# Nanobody design against a bacterial cupin

Target, a bacterial cupin: MDESLIEIRDYTGAGYQPLIDYASWRVAVMRYSDPYAPEKIERVERHVETDEVFVLLAGQVTLFVGDGETRPERLVPQAMEPLKLYNVKQKVWHTILFSRDASVLIVENRDTGPHNTQFAALTPEQRGLVVETALRNGM

Starting nanobody (both chains numbered sequentially): EVQLVESGGGLVQPGGSLRLSCAASGGTLSNYDRGWFRQAPGKEREFVAAIFPKKGKIAYADSVKGRFTISADNSKNTAYLQMNSLKPEDTAVYYCAKFDFKHIFDWGQGTLVTVSS

Structure prediction before any mutation:
């Protein structure tokens, strides 16, 4: 296929990979990686200049979301289902729990990076929720 | 598991200079994005500077452009932040980070920089 007609991309590595950048938007794929092992998830992040759309491509994924001014006050799990779009809203604290075979598609603003991302530590109770969810799902 | 250790913090007068180092062990930095963040008392941790080797790019926060320079020595598995023309508002704990675009994998323990007369 001529790339000028259809640009074709895939990703089978670990972690986050931008695949298509156009105008103001980006499509990326994120796959399991060792820093996202359940016992290593210690932080949430939020993007102050974009929503972030997630679509489950493979495996099991749970999104954890919460509101709060400097940290999430309550962390709410959302297990992803195939064929659904999950739009994490701008400034919403979130993290993500992957099974080892998991892959998600991500759509967000092309100019998303460390300069417009904020971080907060999870409390021991919130970390417990993430680990317990992983155990229940056989991760 | 990668461990990141910052050094080079201290007390310095306005207009002075400091050089921060971030040594990594248990893994390499050479193929990963690496950078510096800082956190002043009562504030959120903010981005300072990063090297993106896959993009061949270096990025700085607007507040430090022209004054700070990030560099790396892959043979020593070390990243550096040269800080010149320091101001009182640069007072913060400075953290080294290893990451992938926007996802932070590892943080250092931090090194305190105080800019005060």

All structures and effects on binding described here were computed, not measured.

## p.Phe99Tyr, p.Asp100Tyr and p.Ile104Leu

In the binder's CDR3, Phe99 rested on target Pro114, Asp100 hydrogen-bonded to the backbone of target Tyr16, and Ile104 met target Phe119. The mutant underperformed the starting design in silico. It had no reliable pose, leaving the cause open.

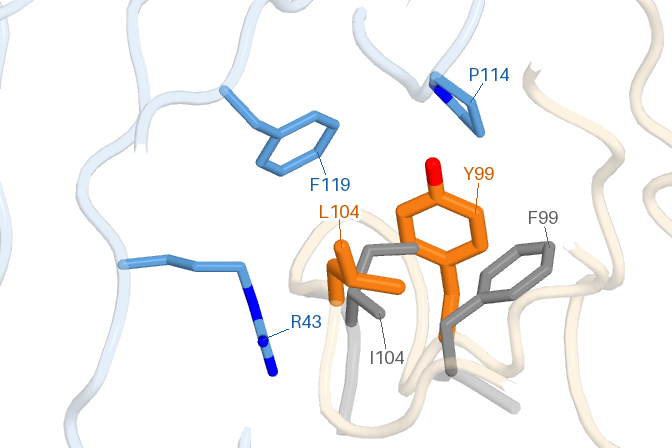
Changes p.Ile104Leu and p.Phe99Tyr near target Arg43, Pro114 and Phe119, with old side chains gray, new ones orange and target residues blue. Dashes in these pictures mark polar contacts in a single prediction; the text goes by what most predictions agree on, which may be fewer bonds.

## p.Phe99Tyr and p.Lys102Asn

Binder Phe99 covered target Pro114, while Lys102 hydrogen-bonded to target His47 and formed salt bridges with Glu52 and Glu108. This pair was predicted to bind worse than the start. No dependable pose emerged; either the added hydroxyl or the lost charge could have been responsible.

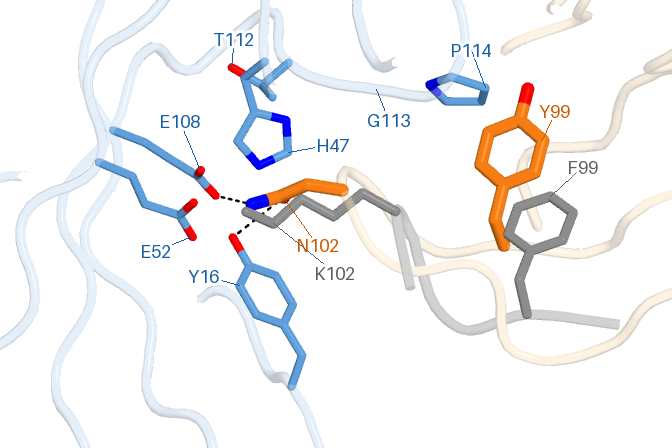
Changes p.Lys102Asn and p.Phe99Tyr near target His47, Glu52, Glu108 and Pro114.

## p.Arg34Val and p.Ala50Gly

Neither Arg34 in CDR1 nor Ala50 in CDR2 touched the target consistently. Predicted binding stayed about level, so the start remained the current lead. The smaller replacements also made no lasting contact, which probably explained the tolerance.

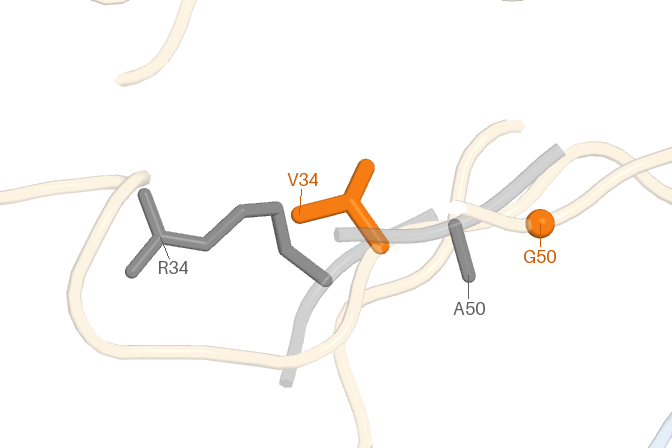
Changes p.Arg34Val and p.Ala50Gly, with no target residue close enough to show.

## p.Asp100Lys, p.Lys102Ser and p.His103Val

Binder Asp100 bonded to target Tyr16, and Lys102 to target Glu52 and Glu108. His103 lay against target Tyr16 and Met30 and hydrogen-bonded to Tyr36 and Glu45. The mutant performed much like the current lead in silico and was not kept. The new residues made little contact, but the binder shifted, and a salt bridge from framework Glu44 to target Arg71 may have compensated.

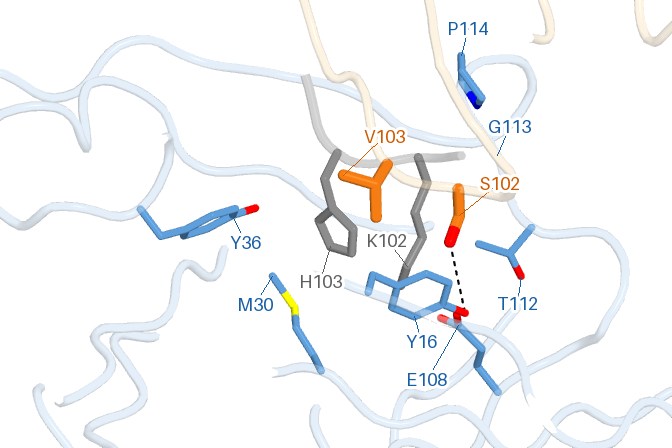
Changes p.Lys102Ser and p.His103Val near target Tyr16, Met30, Tyr36 and Glu108.

## p.Lys54Ser, p.Phe99Tyr, p.Asp100Val and p.His103Phe

Lys54 in CDR2 had no regular partner, whereas Phe99, Asp100 and His103 engaged target Pro114, Tyr16 and Tyr36, respectively. Together the changes were expected to reduce affinity and were dropped. The pose was uncertain, as in both earlier mutants carrying Tyr99.

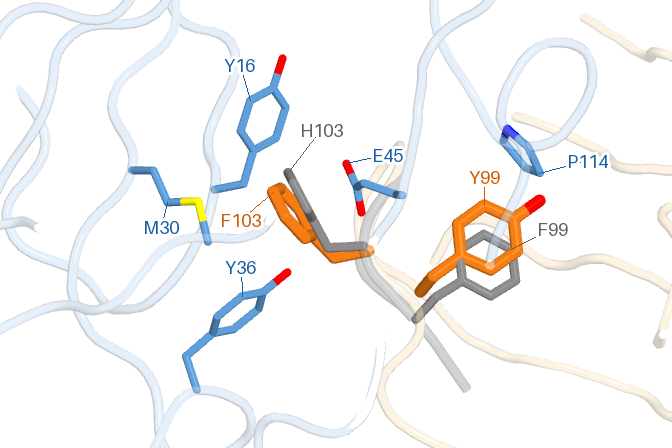
Changes p.His103Phe and p.Phe99Tyr near target Tyr36, Glu45 and Pro114.

## p.Arg34Val, p.Phe101Gly and p.Lys102Ser

Binder Arg34 lacked a partner, Phe101 leaned on target Tyr16 and Pro18, and Lys102 reached target Glu52 and Glu108. This mutant outperformed the start in silico and became the current lead. In a shifted pose, Ser102 hydrogen-bonded to target Glu108, and framework Glu44 gained bonds to target Arg71 and the Ala121 backbone. A slimmer, more flexible loop may have let the binder reseat.

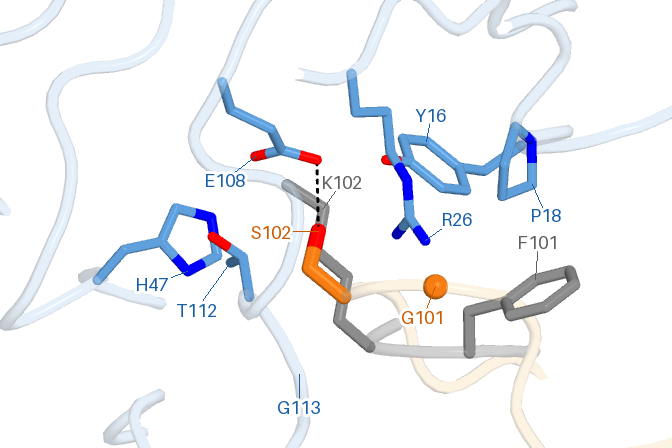
Changes p.Lys102Ser and p.Phe101Gly near target Tyr16, Pro18, Glu108 and Thr112.

## p.Asp100Leu, p.Ser102Asn and p.His103Ile

Binder Asp100 now only grazed target residues 16–18, while Ser102 and His103 hydrogen-bonded to target Glu108 and Glu45, respectively. The mutant was predicted to bind much worse than the current lead. No credible pose remained, perhaps because two polar anchors were disturbed at once.

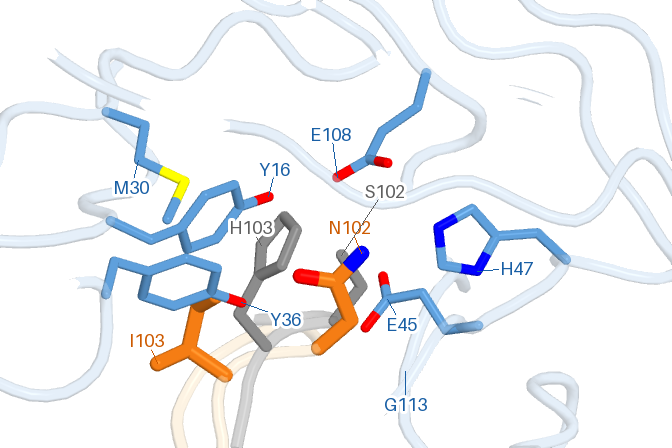
Changes p.Ser102Asn and p.His103Ile near target Tyr16, Glu45 and Glu108.

## p.Phe99Thr, p.Asp100Asn, p.Ile104Leu and p.Phe105Leu

Along CDR3, Phe99 met target Pro114, Asp100 brushed Gln17, Ile104 touched Phe119, and Phe105 lay on Gly15 and Tyr16. The changes were expected to leave affinity about the same and were not adopted. Thr99 still reached target Pro114, while Leu104 took over Gly15 and Tyr16 and Leu105 took Phe119. This exchange of partners probably preserved the packing.

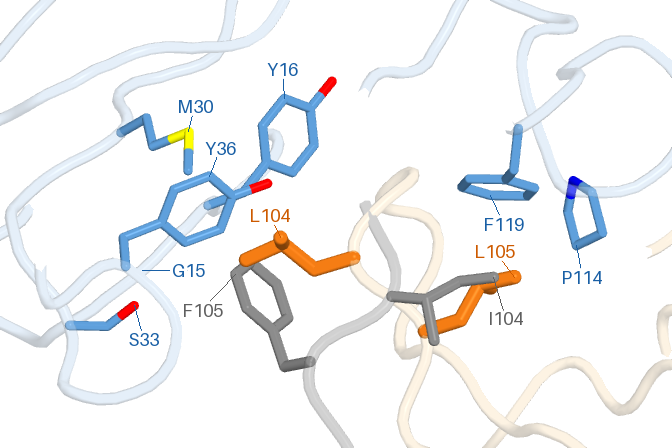
Changes p.Ile104Leu and p.Phe105Leu near target Gly15, Tyr16, Tyr36 and Phe119.

## p.Phe99Tyr, p.Gly101Tyr, p.Ile104Leu and p.Phe105Trp

Binder Gly101 skimmed target Tyr16 and residues 112–114, while Phe99, Ile104 and Phe105 contacted target Pro114, Phe119 and Tyr16, respectively. In silico, the mutant underperformed the current lead by a wide margin. It found no reliable pose; three enlarged side chains may have overcrowded the loop.

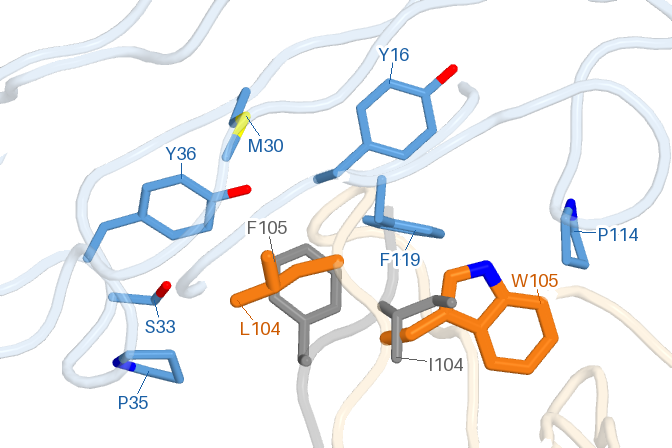
Changes p.Phe105Trp and p.Ile104Leu, laid onto the earlier design's pose, near target Tyr16, Tyr36 and Phe119.

## p.Asp100Lys and p.Phe105Ile

Binder Asp100 made only glancing contact with target residues 16–18, and Phe105 rested on target Gly15 and Tyr16. The pair was expected to enhance affinity, and the mutant became the current lead. Lys100 lay along target Tyr16, Gln17 and Pro18 and hydrogen-bonded to Gln17, while Ile105 just brushed target Pro35. Lysine's reach plausibly helped, though it had found no partner in the earlier mutant carrying it.

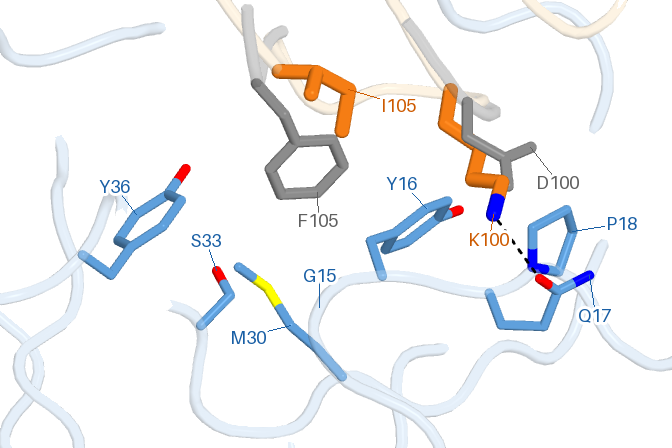
Changes p.Asp100Lys and p.Phe105Ile near target Gly15, Tyr16, Gln17 and Pro18.

## p.Phe52Leu, p.Gly101Ala and p.Ser102Thr

Phe52 in CDR2 covered target Pro114 and His115, Gly101 skimmed target Tyr16, and Ser102 bonded to target Glu108. These changes were expected to hurt considerably and were discarded. Leu52 lost contact, Ala101 pressed on target Tyr16, and Thr102 met target His47, Thr112 and Gly113 without the hydrogen bond. Two extra methyl groups may have displaced a closely fitted loop.

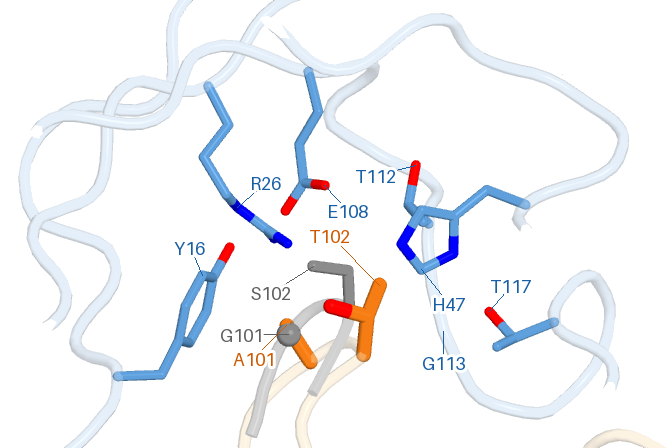
Changes p.Ser102Thr and p.Gly101Ala near target Tyr16, His47, Glu108 and Thr112.

## p.Gly35Thr, p.Lys55Phe and p.Ile105Phe

Gly35 in CDR1 grazed target Pro114, Lys55 in CDR2 sat near the like-charged target Arg26, and Ile105 brushed target Pro35. Binding was predicted to be worse than for the current lead. Phe55 found no partner, and Phe105 regained target Gly15 and Tyr16. Thr35 pressed against target Pro114 while binder Ala50 and Phe52 lost it, suggesting that the added bulk pushed them away.

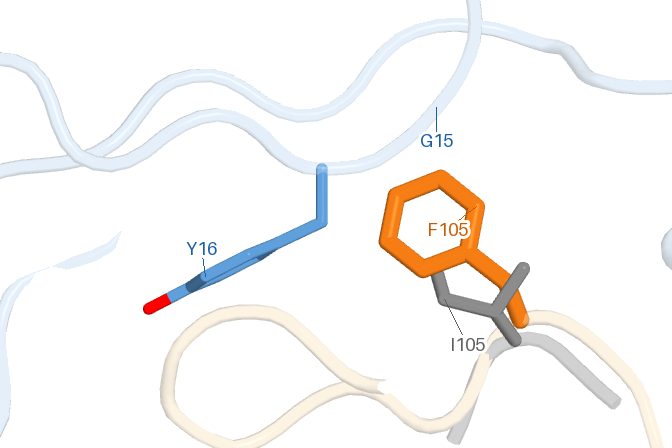
Change p.Ile105Phe near target Gly15 and Tyr16.

## p.Phe99Leu, p.Ser102Ala and p.His103Thr

Binder Phe99 spanned target Gly113, Pro114 and Phe119, Ser102 bonded to target Glu108, and His103 lay on target Tyr16 and Met30. A large reduction in affinity was expected, so the current lead stood. The pose was unresolved, possibly because two rings and a hydroxyl disappeared together.

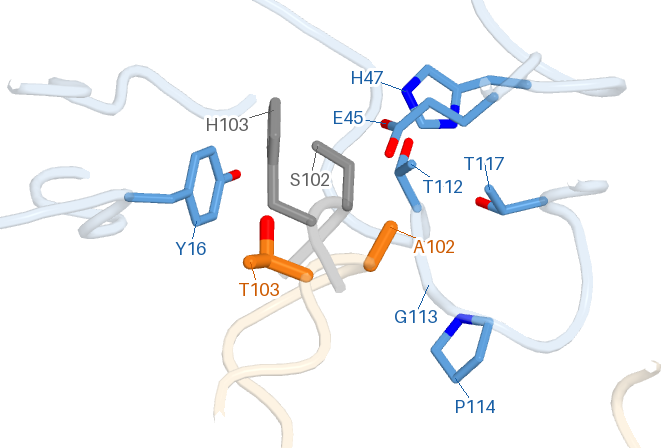
Changes p.Ser102Ala and p.His103Thr near target Tyr16, Glu45, His47 and Thr112.

## p.Phe52Ser, p.Lys54Arg and p.Ile58Thr

In CDR2, Phe52 lay over target Pro114 and His115, while Lys54 and Ile58 had no steady partners. Predicted to bind better, this mutant replaced the current lead. Ser52 hydrogen-bonded to target His115, Thr58 grazed it, and Arg54 stayed free. The binder shifted, bringing its Asp33 onto target Pro114 and its Phe47 onto target Phe119. A small polar residue at 52 may have allowed this fit.

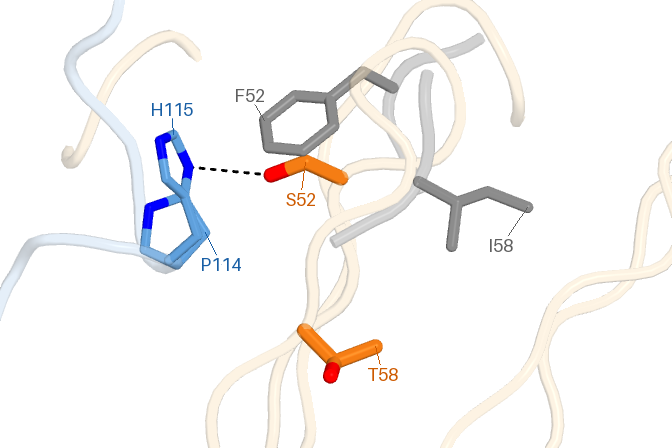
Changes p.Phe52Ser and p.Ile58Thr near target Pro114 and His115.

## p.Ala50Gly, p.Pro53Leu, p.Lys55Ser and p.Ile105Glu

Binder Ala50 touched target Pro114, Pro53 had no partner, Lys55 formed a salt bridge with target Asp111, and Ile105 brushed target Pro35. The combination outperformed the current lead in silico and was carried forward. Gly50 and Glu105 made only light contact, and Leu53 and Ser55 nothing lasting, although Ser52 settled against target His115. The contacts did not readily explain the gain.

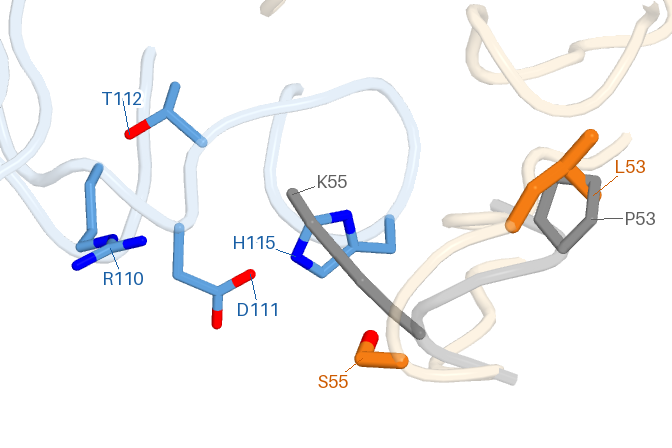
Changes p.Lys55Ser and p.Pro53Leu near target Arg110, Asp111 and His115.

## p.Val34Ser, p.Ile51Thr, p.Ser102Glu and p.Ile104Leu

Binder Val34 and Ile51 grazed target Pro114, and Ile104 grazed target Arg43. Ser102 now hydrogen-bonded to target Glu45 and touched Thr117. The mutant was predicted to bind far worse and was set aside. The light contacts persisted, but Glu102 sat near target Glu52 and Glu108, and binder His103 lost its bond to target Tyr36. Repulsion within this acidic pocket was the likeliest cause.

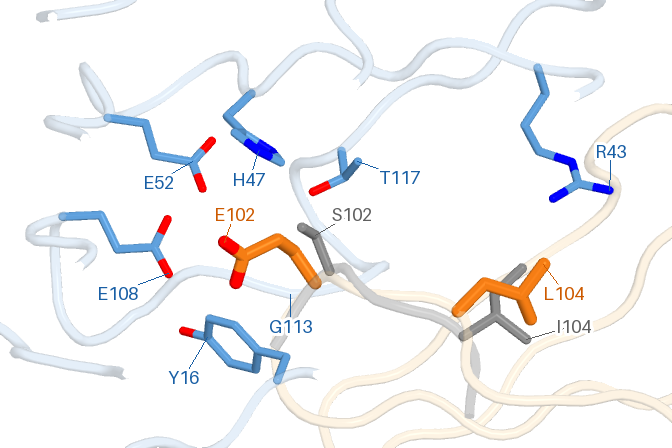
Changes p.Ser102Glu and p.Ile104Leu near target Arg43, His47, Glu52 and Glu108.

## p.Ser52Arg, p.Ala59His, p.Phe99Leu and p.Ser102Asn

Binder Ser52 and Ala59 both met target His115, Phe99 bridged target Pro114 and Phe119, and Ser102 bonded to target Glu45. The changes were expected to hurt badly, leaving the current lead in place. No trustworthy pose emerged; crowding around target His115 was one possible cause.

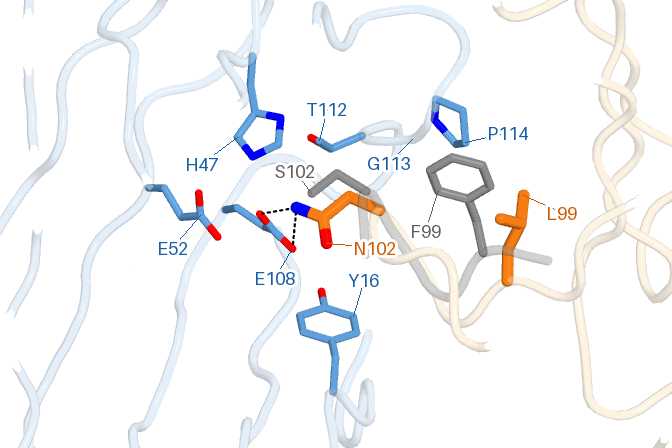
Changes p.Ser102Asn and p.Phe99Leu near target His47, Glu108 and Pro114.

## The final design and what the target favored

The best design came from the mutant adding p.Ala50Gly, p.Pro53Leu, p.Lys55Ser and p.Ile105Glu. It had a confidently modelled interface and was predicted to bind far better than the start.

Final sequence: EVQLVESGGGLVQPGGSLRLSCAASGGTLSNYDVGWFRQAPGKEREFVAGISLRSGKTAYADSVKGRFTISADNSKNTAYLQMNSLKPEDTAVYYCAKFKGSHIEDWGQGTLVTVSS

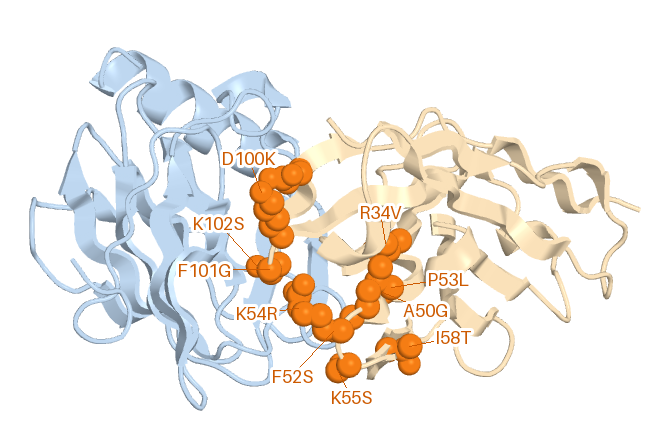
The final complex, with the target pale blue, the binder pale orange and side chains differing from the start as orange spheres.

Because changes came in groups, individual preferences remained inferences. In CDR3, the predictions favored Phe99 against target Pro114 and Phe119, a long Lys100 reaching target Gln17, a compact Gly101, and a small Ser102 bonding to target Glu45. They also favored keeping His103, whose ring met target Tyr16 and Met30 and bonded to Tyr36, although one neutral mutant carried valine there.

In CDR2, they favored small residues at 52 and 59 beside target His115, with Lys57 pairing with target Asp111. Binder Asp33 rested on target Pro114. The framework contributed too: Phe37 and Phe47 met target Phe119, Trp107 met target Arg43, and Glu44 formed a salt bridge with target Arg127.

The predictions argued against negative charge at binder position 102, added bulk at 35 or around target His115, and tyrosine or leucine at 99. Once Gly101 and Ser102 were in place, every mutant that replaced either was predicted to bind far worse.